Side-chain choices for a minibinder against a bacterial S4 domain protein

A surface that mixes hydrocarbon with charge poses a chemical problem: a binder must cover the nonpolar groups without stripping water from polar groups that it cannot pair with. The site considered here, on a bacterial RNA-binding S4 domain-containing protein, is of this kind, with leucines lying among acidic and amide side chains. All structures and outcomes below are computed rather than measured, and real binding may differ.

The target sequence is: MQEIKISTEFIKLDQFLKFTGEIGTGGQAKELILDGQVKVNGEVEERRGKKLYPGDKVEFLGLVFVVA

The starting design, a minibinder of 93 residues, is: PSEIEEVLMFLRRKYLEYRRRRAAGGGEEELMMIRRYAEQLEVFQHMHREVEEDARRPLGGRGRRRARRARASFRLMRNQLLRAARADRAAAA

Predicted structure:
């Protein structure tokens, strides 16, 4: 589980995926999210603009991240 | 071996490697890696099955769009894991 620190109040899900360094482009992030391959706090999230706050858990491609 | 086989061999090898380390006295880090590689193996095989099943079915417009998206997701994960597999092999050399 890797913590990803943000300096803003929140980060949108598609922005977060790119911010992890695992996803290279916004198009790739969008495709993963719309394909149902991303979970937020244990539930599939298909909204690329979902707001993530410190403490939220994001899972994709078999990896786990926590917003901090 | 194919790229898919290369990924599967890598994930299985790493899973077993960390299982052995855990059995030999490894701690929390080894357990975390076991869980990670097991999850990646499960997710990768699931995506692969979905892509193969879509290829066997006649698909309408919505079905073709979903299948294209599934293929893109699978290629992304495959490429990420191939890089990891090849980096791991290079480090062992």

The binder meets the target through its second and third helices. From helix 2, Arg36, Glu39 and Gln40 reach the target segment from Leu61 to Leu63, while Met47 rests on target Gln37. From helix 3, Arg69, Ser73 and Leu76 face the target helix bearing Gln28, Leu34 and Asp35, Met77 touches target Leu61, and Gln80 hydrogen-bonds to target Glu22. Each candidate makes one substitution in the best design so far, initially this starting design.

With phenylalanine in place of binder Arg36, the modelled complex seems far more loosely bound. The arginine lies against Leu63 on a target strand. An aromatic ring might seem a suitable partner for leucine, but the candidate has no reliably predicted placement, so its contacts are unknown.

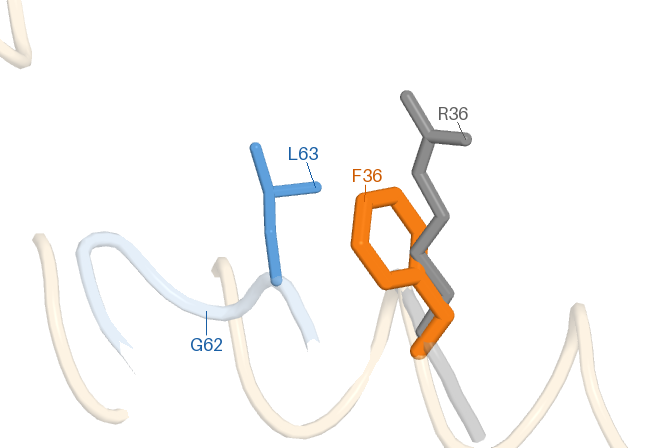
Phenylalanine (orange) in place of binder Arg36 (gray), laid onto the earlier design's pose, with target Gly62 and Leu63 in blue. Only one of the repeated predictions is pictured each time, with dashes for its possible hydrogen bonds; the text follows the consensus of the predictions, so the two can differ.

When asparagine stands in place of binder Gln80, predicted binding worsens sharply. Asparagine keeps the amide but is one methylene group shorter, and may fall short of target Glu22. The modelled arrangement is too uncertain to confirm this.

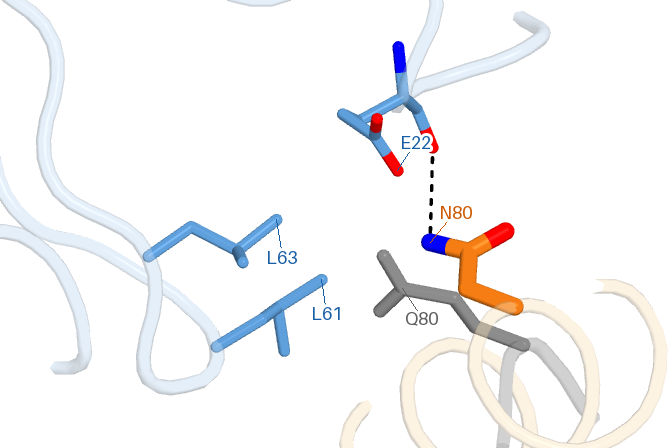
Asparagine in place of binder Gln80, with target Glu22, Leu61 and Leu63.

The candidate with tryptophan in place of binder Met77 is predicted to bind far less tightly than the starting design. Flexible methionine can mould itself to target Leu61, whereas a broad, rigid indole may not fit. No dependable pose emerges to test that inference.

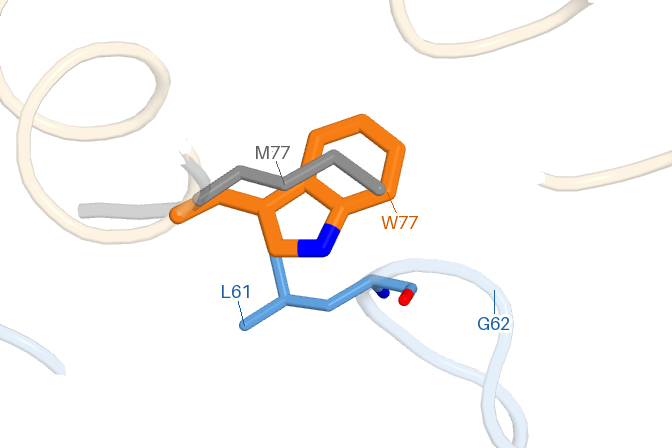
Tryptophan in place of binder Met77, overlaid on the earlier pose beside target Leu61 and Gly62.

With tyrosine in place of binder Arg66, the computed complex seems much looser. This helix 3 arginine only grazes target Asp35, and the candidate cannot be placed with assurance, so contacts do not explain the size of the loss. Removing a positive charge near an acidic surface may contribute.

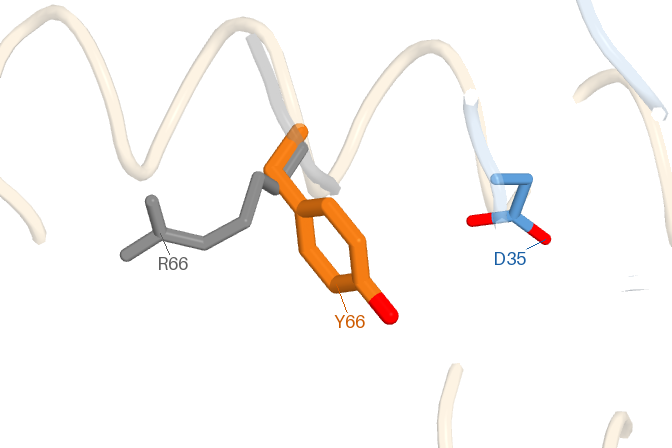
Tyrosine in place of binder Arg66, overlaid on the earlier pose beside target Asp35.

For phenylalanine in place of binder Gln40, expected binding worsens greatly. Glutamine hydrogen-bonds to the backbone of target Leu61 and sits against Gly62 in the same loop. Phenylalanine adds bulk and cannot supply that bond, which may be why the binder finds no well-defined position.

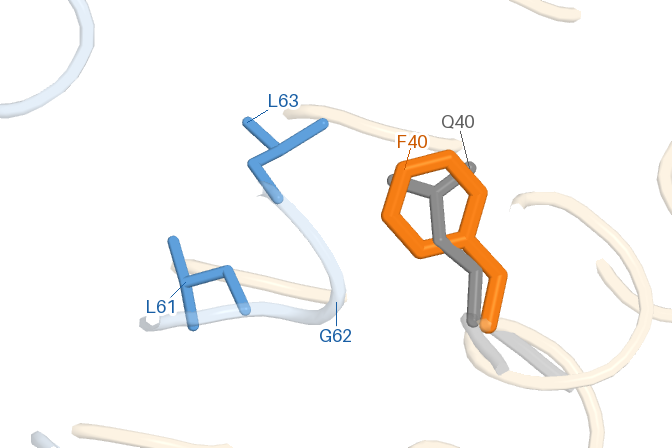
Phenylalanine in place of binder Gln40, overlaid on the earlier pose beside target Leu61, Gly62 and Leu63.

The candidate with histidine in place of binder Met47 is predicted to bind much less tightly than the starting design. Methionine lies along target Gln37, a contact that a stiffer, more polar ring may be unable to reproduce. The new geometry remains unresolved.

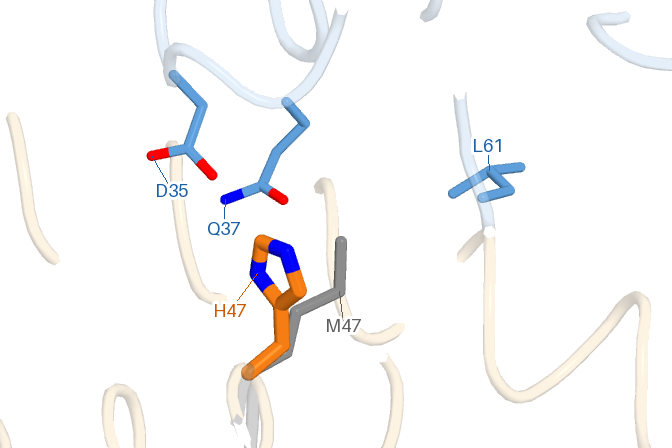
Histidine in place of binder Met47, overlaid on the earlier pose beside target Asp35, Gln37 and Leu61.

With methionine in place of binder Arg36, the modelled complex seems far more loosely bound. Methionine offers target Leu63 a long, flexible chain, as arginine does, yet yields no trustworthy pose. This suggests that arginine provides something beyond nonpolar contact.

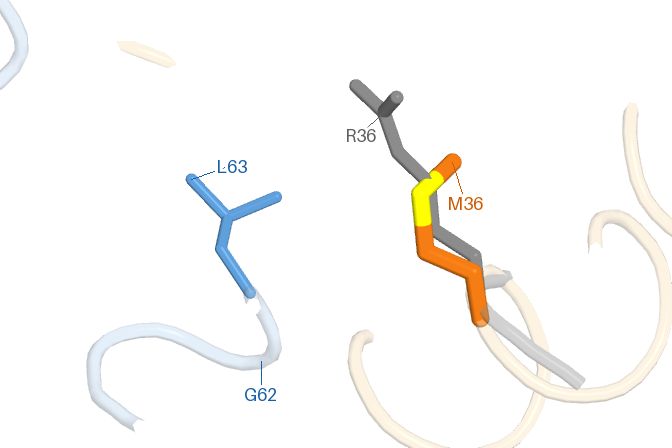
Methionine in place of binder Arg36, overlaid on the earlier pose beside target Gly62 and Leu63.

When arginine stands in place of binder Ala70, predicted binding improves. Both the old and the new side chain on helix 3 merely brush target Asp35, so direct contact does not account for the gain. Longer-range attraction to the target's acidic groups is plausible. This candidate becomes the best design so far, and Arg70 is carried forward.

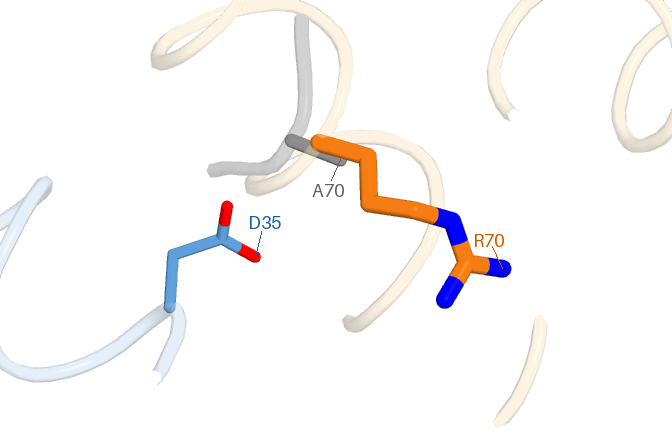
Arginine in place of binder Ala70, with target Asp35.

The candidate with glutamate in place of binder Arg36 is expected to bind far less tightly than the best design so far. The substitution shortens the side chain that meets target Leu63 and reverses its charge. Either change could matter, and no credible arrangement is available to separate them.

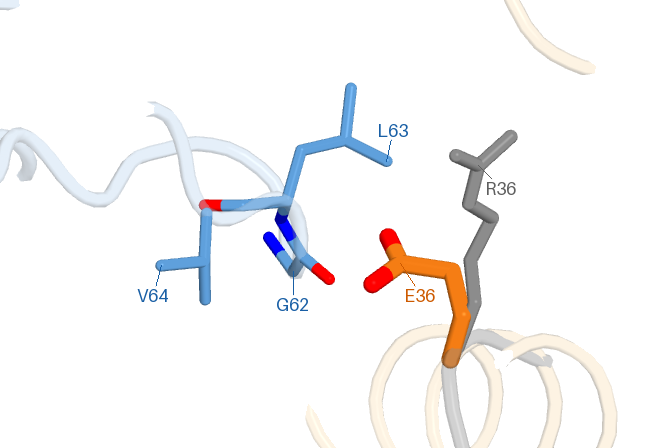
Glutamate in place of binder Arg36, overlaid on the earlier pose beside target Gly62, Leu63 and Val64.

With glutamate in place of binder Arg69, the computed complex seems much more loosely bound. Arginine lies across target Leu34 and Asp35, with Glu31 nearby. A carboxylate here would probably be repelled by those acids, although the candidate's own contacts cannot be assigned.

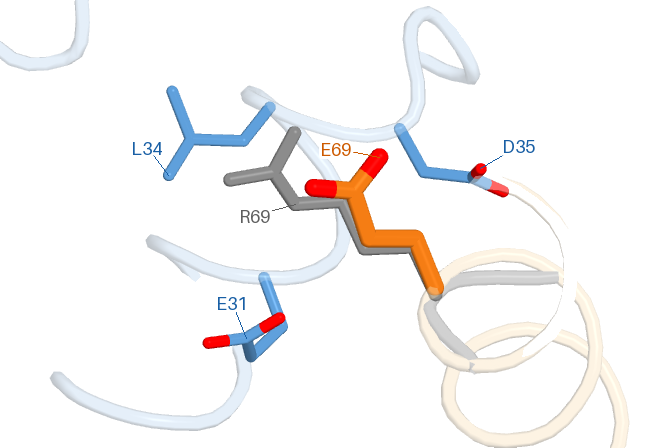
Glutamate in place of binder Arg69, overlaid on the earlier pose beside target Glu31, Leu34 and Asp35.

For methionine in place of binder Leu76, predicted binding worsens. In the best design so far, leucine nestles against target Gln28 and Leu32, and methionine keeps the same partners. The contacts leave the loss unexplained, though a more flexible chain generally costs more to hold still.

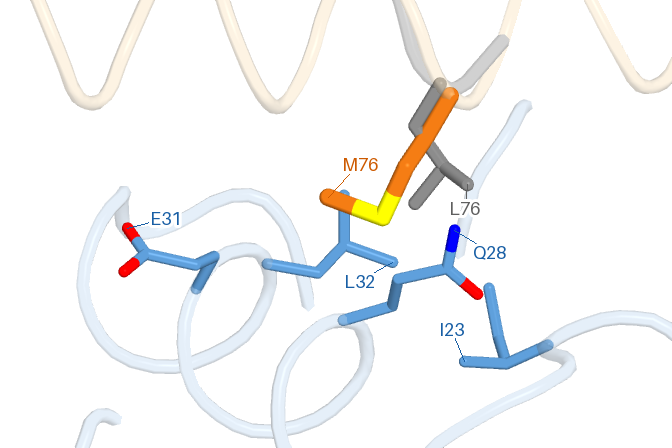
Methionine in place of binder Leu76, with target Ile23, Gln28, Glu31 and Leu32.

The candidate with histidine in place of binder Gln80 is predicted to bind about as tightly as the best design so far. In that design, glutamine hydrogen-bonds to both the side chain and the backbone of target Glu22. Histidine gives up the backbone bond but gains contact with target Leu61, apparently an even exchange. The substitution is not adopted.

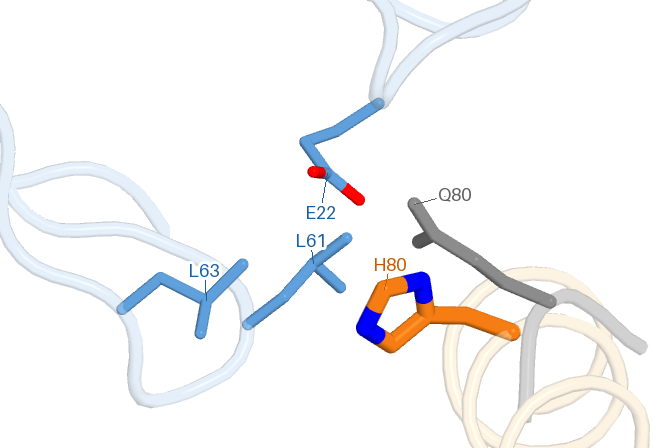
Histidine in place of binder Gln80, with target Glu22, Leu61 and Leu63.

With isoleucine in place of binder Arg36, the modelled complex seems far looser. The arginine's contact with target Leu63 gives way to an uncertain placement. Since aromatic, flexible, acidic and branched replacements all fare badly, the position probably depends on arginine's reach, its positive charge, or both.

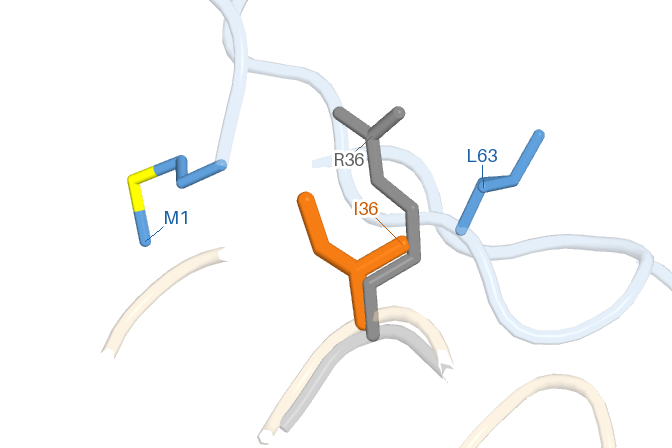
Isoleucine in place of binder Arg36, overlaid on the earlier pose beside target Met1 and Leu63.

When valine stands in place of binder Gln40, expected binding falls steeply. Valine's side chain cannot hydrogen-bond to the backbone of target Leu61, and the complex is poorly defined. A small hydrocarbon thus fails as phenylalanine does, pointing to the missing amide more than to excess bulk.

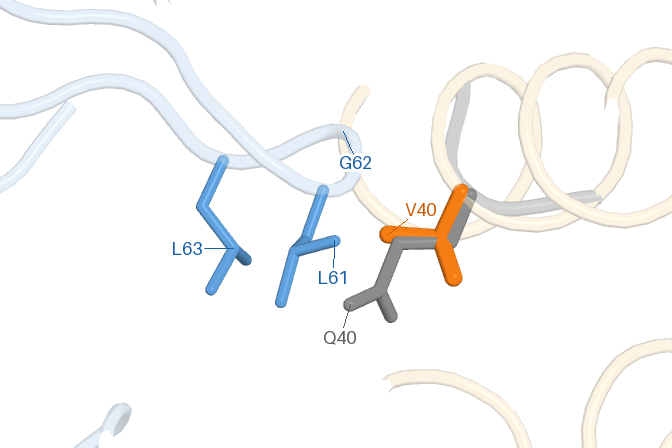
Valine in place of binder Gln40, overlaid on the earlier pose beside target Leu61, Gly62 and Leu63.

The candidate with arginine in place of binder Gln40 is predicted to bind less tightly than the best design so far. Arginine can donate hydrogen bonds, but may be too long to meet the target loop at Leu61 and Gly62 as glutamine does. Its pose is doubtful, so this reading is tentative.

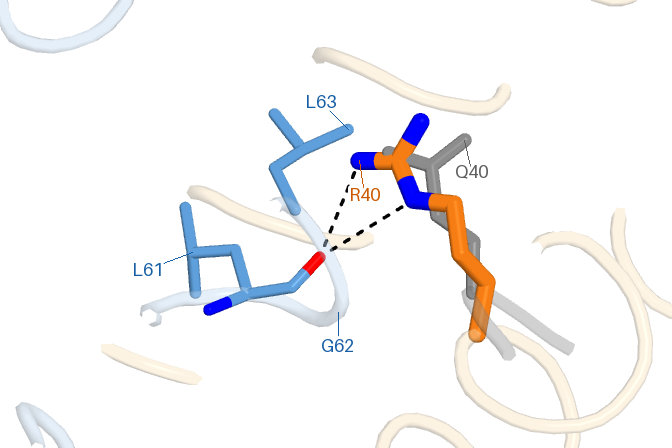
Arginine in place of binder Gln40, with target Leu61, Gly62 and Leu63.

With isoleucine in place of binder Leu76, the modelled complex seems more tightly bound. The partners remain target Gln28 and Leu32, so the cause must be inferred. Isoleucine branches nearer the backbone and may present a firmer, better-fitting shape, consistent with the poorer showing of unbranched methionine. Ile76 joins Arg70 in the best design so far.

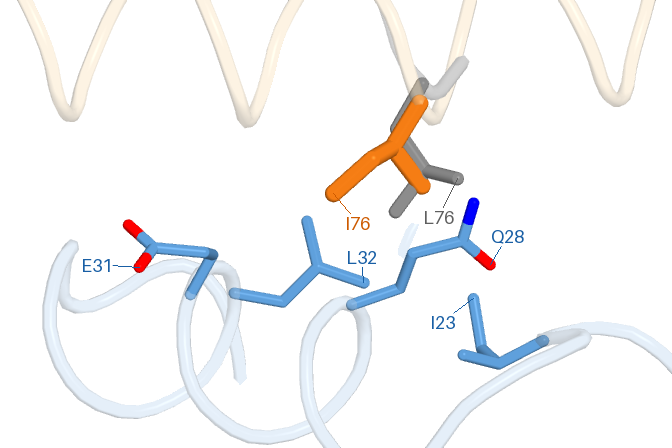
Isoleucine in place of binder Leu76, with target Ile23, Gln28, Glu31 and Leu32.

For tryptophan in place of binder Gln80, predicted binding worsens greatly. Tryptophan retains a hydrogen bond to target Glu22 and adds contact with Leu61 and Leu63, but binder Glu39 loses touch with target Gly62. The large ring may disturb the seating of helix 2, outweighing its local gains.

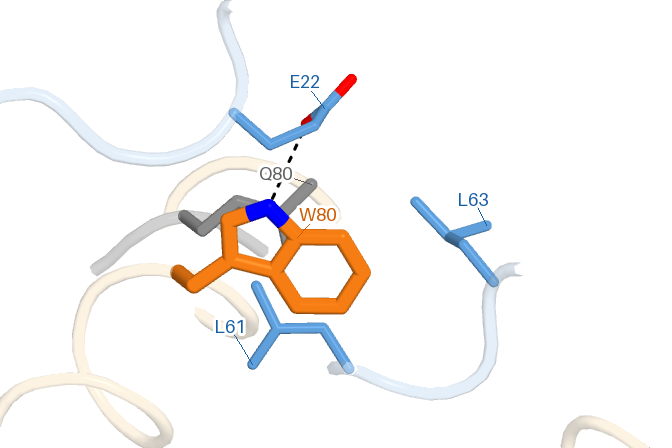
Tryptophan in place of binder Gln80, with target Glu22, Leu61 and Leu63.

The candidate with asparagine in place of binder Met47 is expected to bind less tightly than the best design so far. Packing against target Gln37 is replaced by a hydrogen bond to it, and binder Gln80 gains contact with target Leu61. A bond between amides that water already solvates well may be worth less than the lost packing.

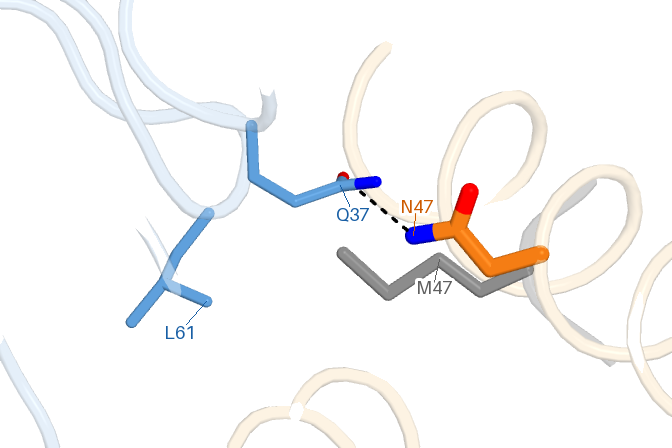
Asparagine in place of binder Met47, with target Gln37 and Leu61.

With methionine in place of binder Gln80, the computed complex seems more tightly bound. The hydrogen bond to target Glu22 disappears, and methionine settles against Leu61 and Leu63. It reaches the same leucines as tryptophan while helix 2 keeps its contacts, which suggests that a slender, pliable chain suits this space. Met80 is kept.

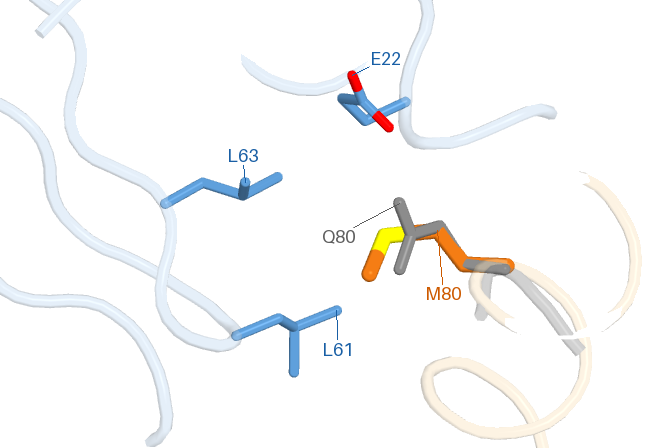
Methionine in place of binder Gln80, with target Glu22, Leu61 and Leu63.

The best design overall combines Arg70, Ile76 and Met80. Its interface is modelled with confidence, and its predicted binding is far better than that of the starting design. Its sequence is: PSEIEEVLMFLRRKYLEYRRRRAAGGGEEELMMIRRYAEQLEVFQHMHREVEEDARRPLGGRGRRRARRRRASFRIMRNMLLRAARADRAAAA

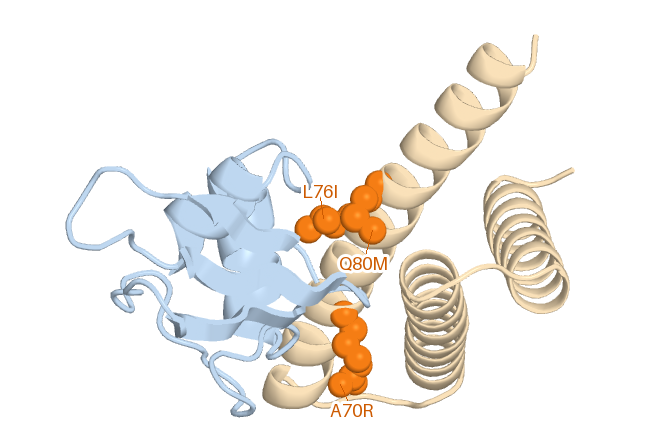
The whole final complex, with the target pale blue, the binder pale orange, and binder Arg70, Ile76 and Met80 as orange spheres.

Against this target, the predictions favor nonpolar side chains of moderate size along binder helix 3: isoleucine at 76 against target Gln28 and Leu32, methionine at 77 against Leu61, and methionine at 80 across Leu61 and Leu63. Beside the target's acidic helix they favor arginine at binder positions 66, 69 and 70. In the final model, binder Arg69 forms a salt bridge with target Glu31, while the untested binder residues Ala72 and Ser73 respectively touch target Glu31 and hydrogen-bond to Asp35. On helix 2, the preferred residues are arginine at 36 over target Leu63, glutamine at 40 for the backbone of Leu61, and methionine at 47 against Gln37, with binder Glu39 resting on target Gly62.

The predictions disfavor replacing binder Arg36, Gln40 or Arg66, putting an acid at 69, tryptophan at 77 or 80, methionine at 76, asparagine at 80, or short polar side chains at 47. They also caution against judging a substitution by its hydrogen bonds alone, since at binder positions 47 and 80 a well-fitted methionine is favored over side chains that make them.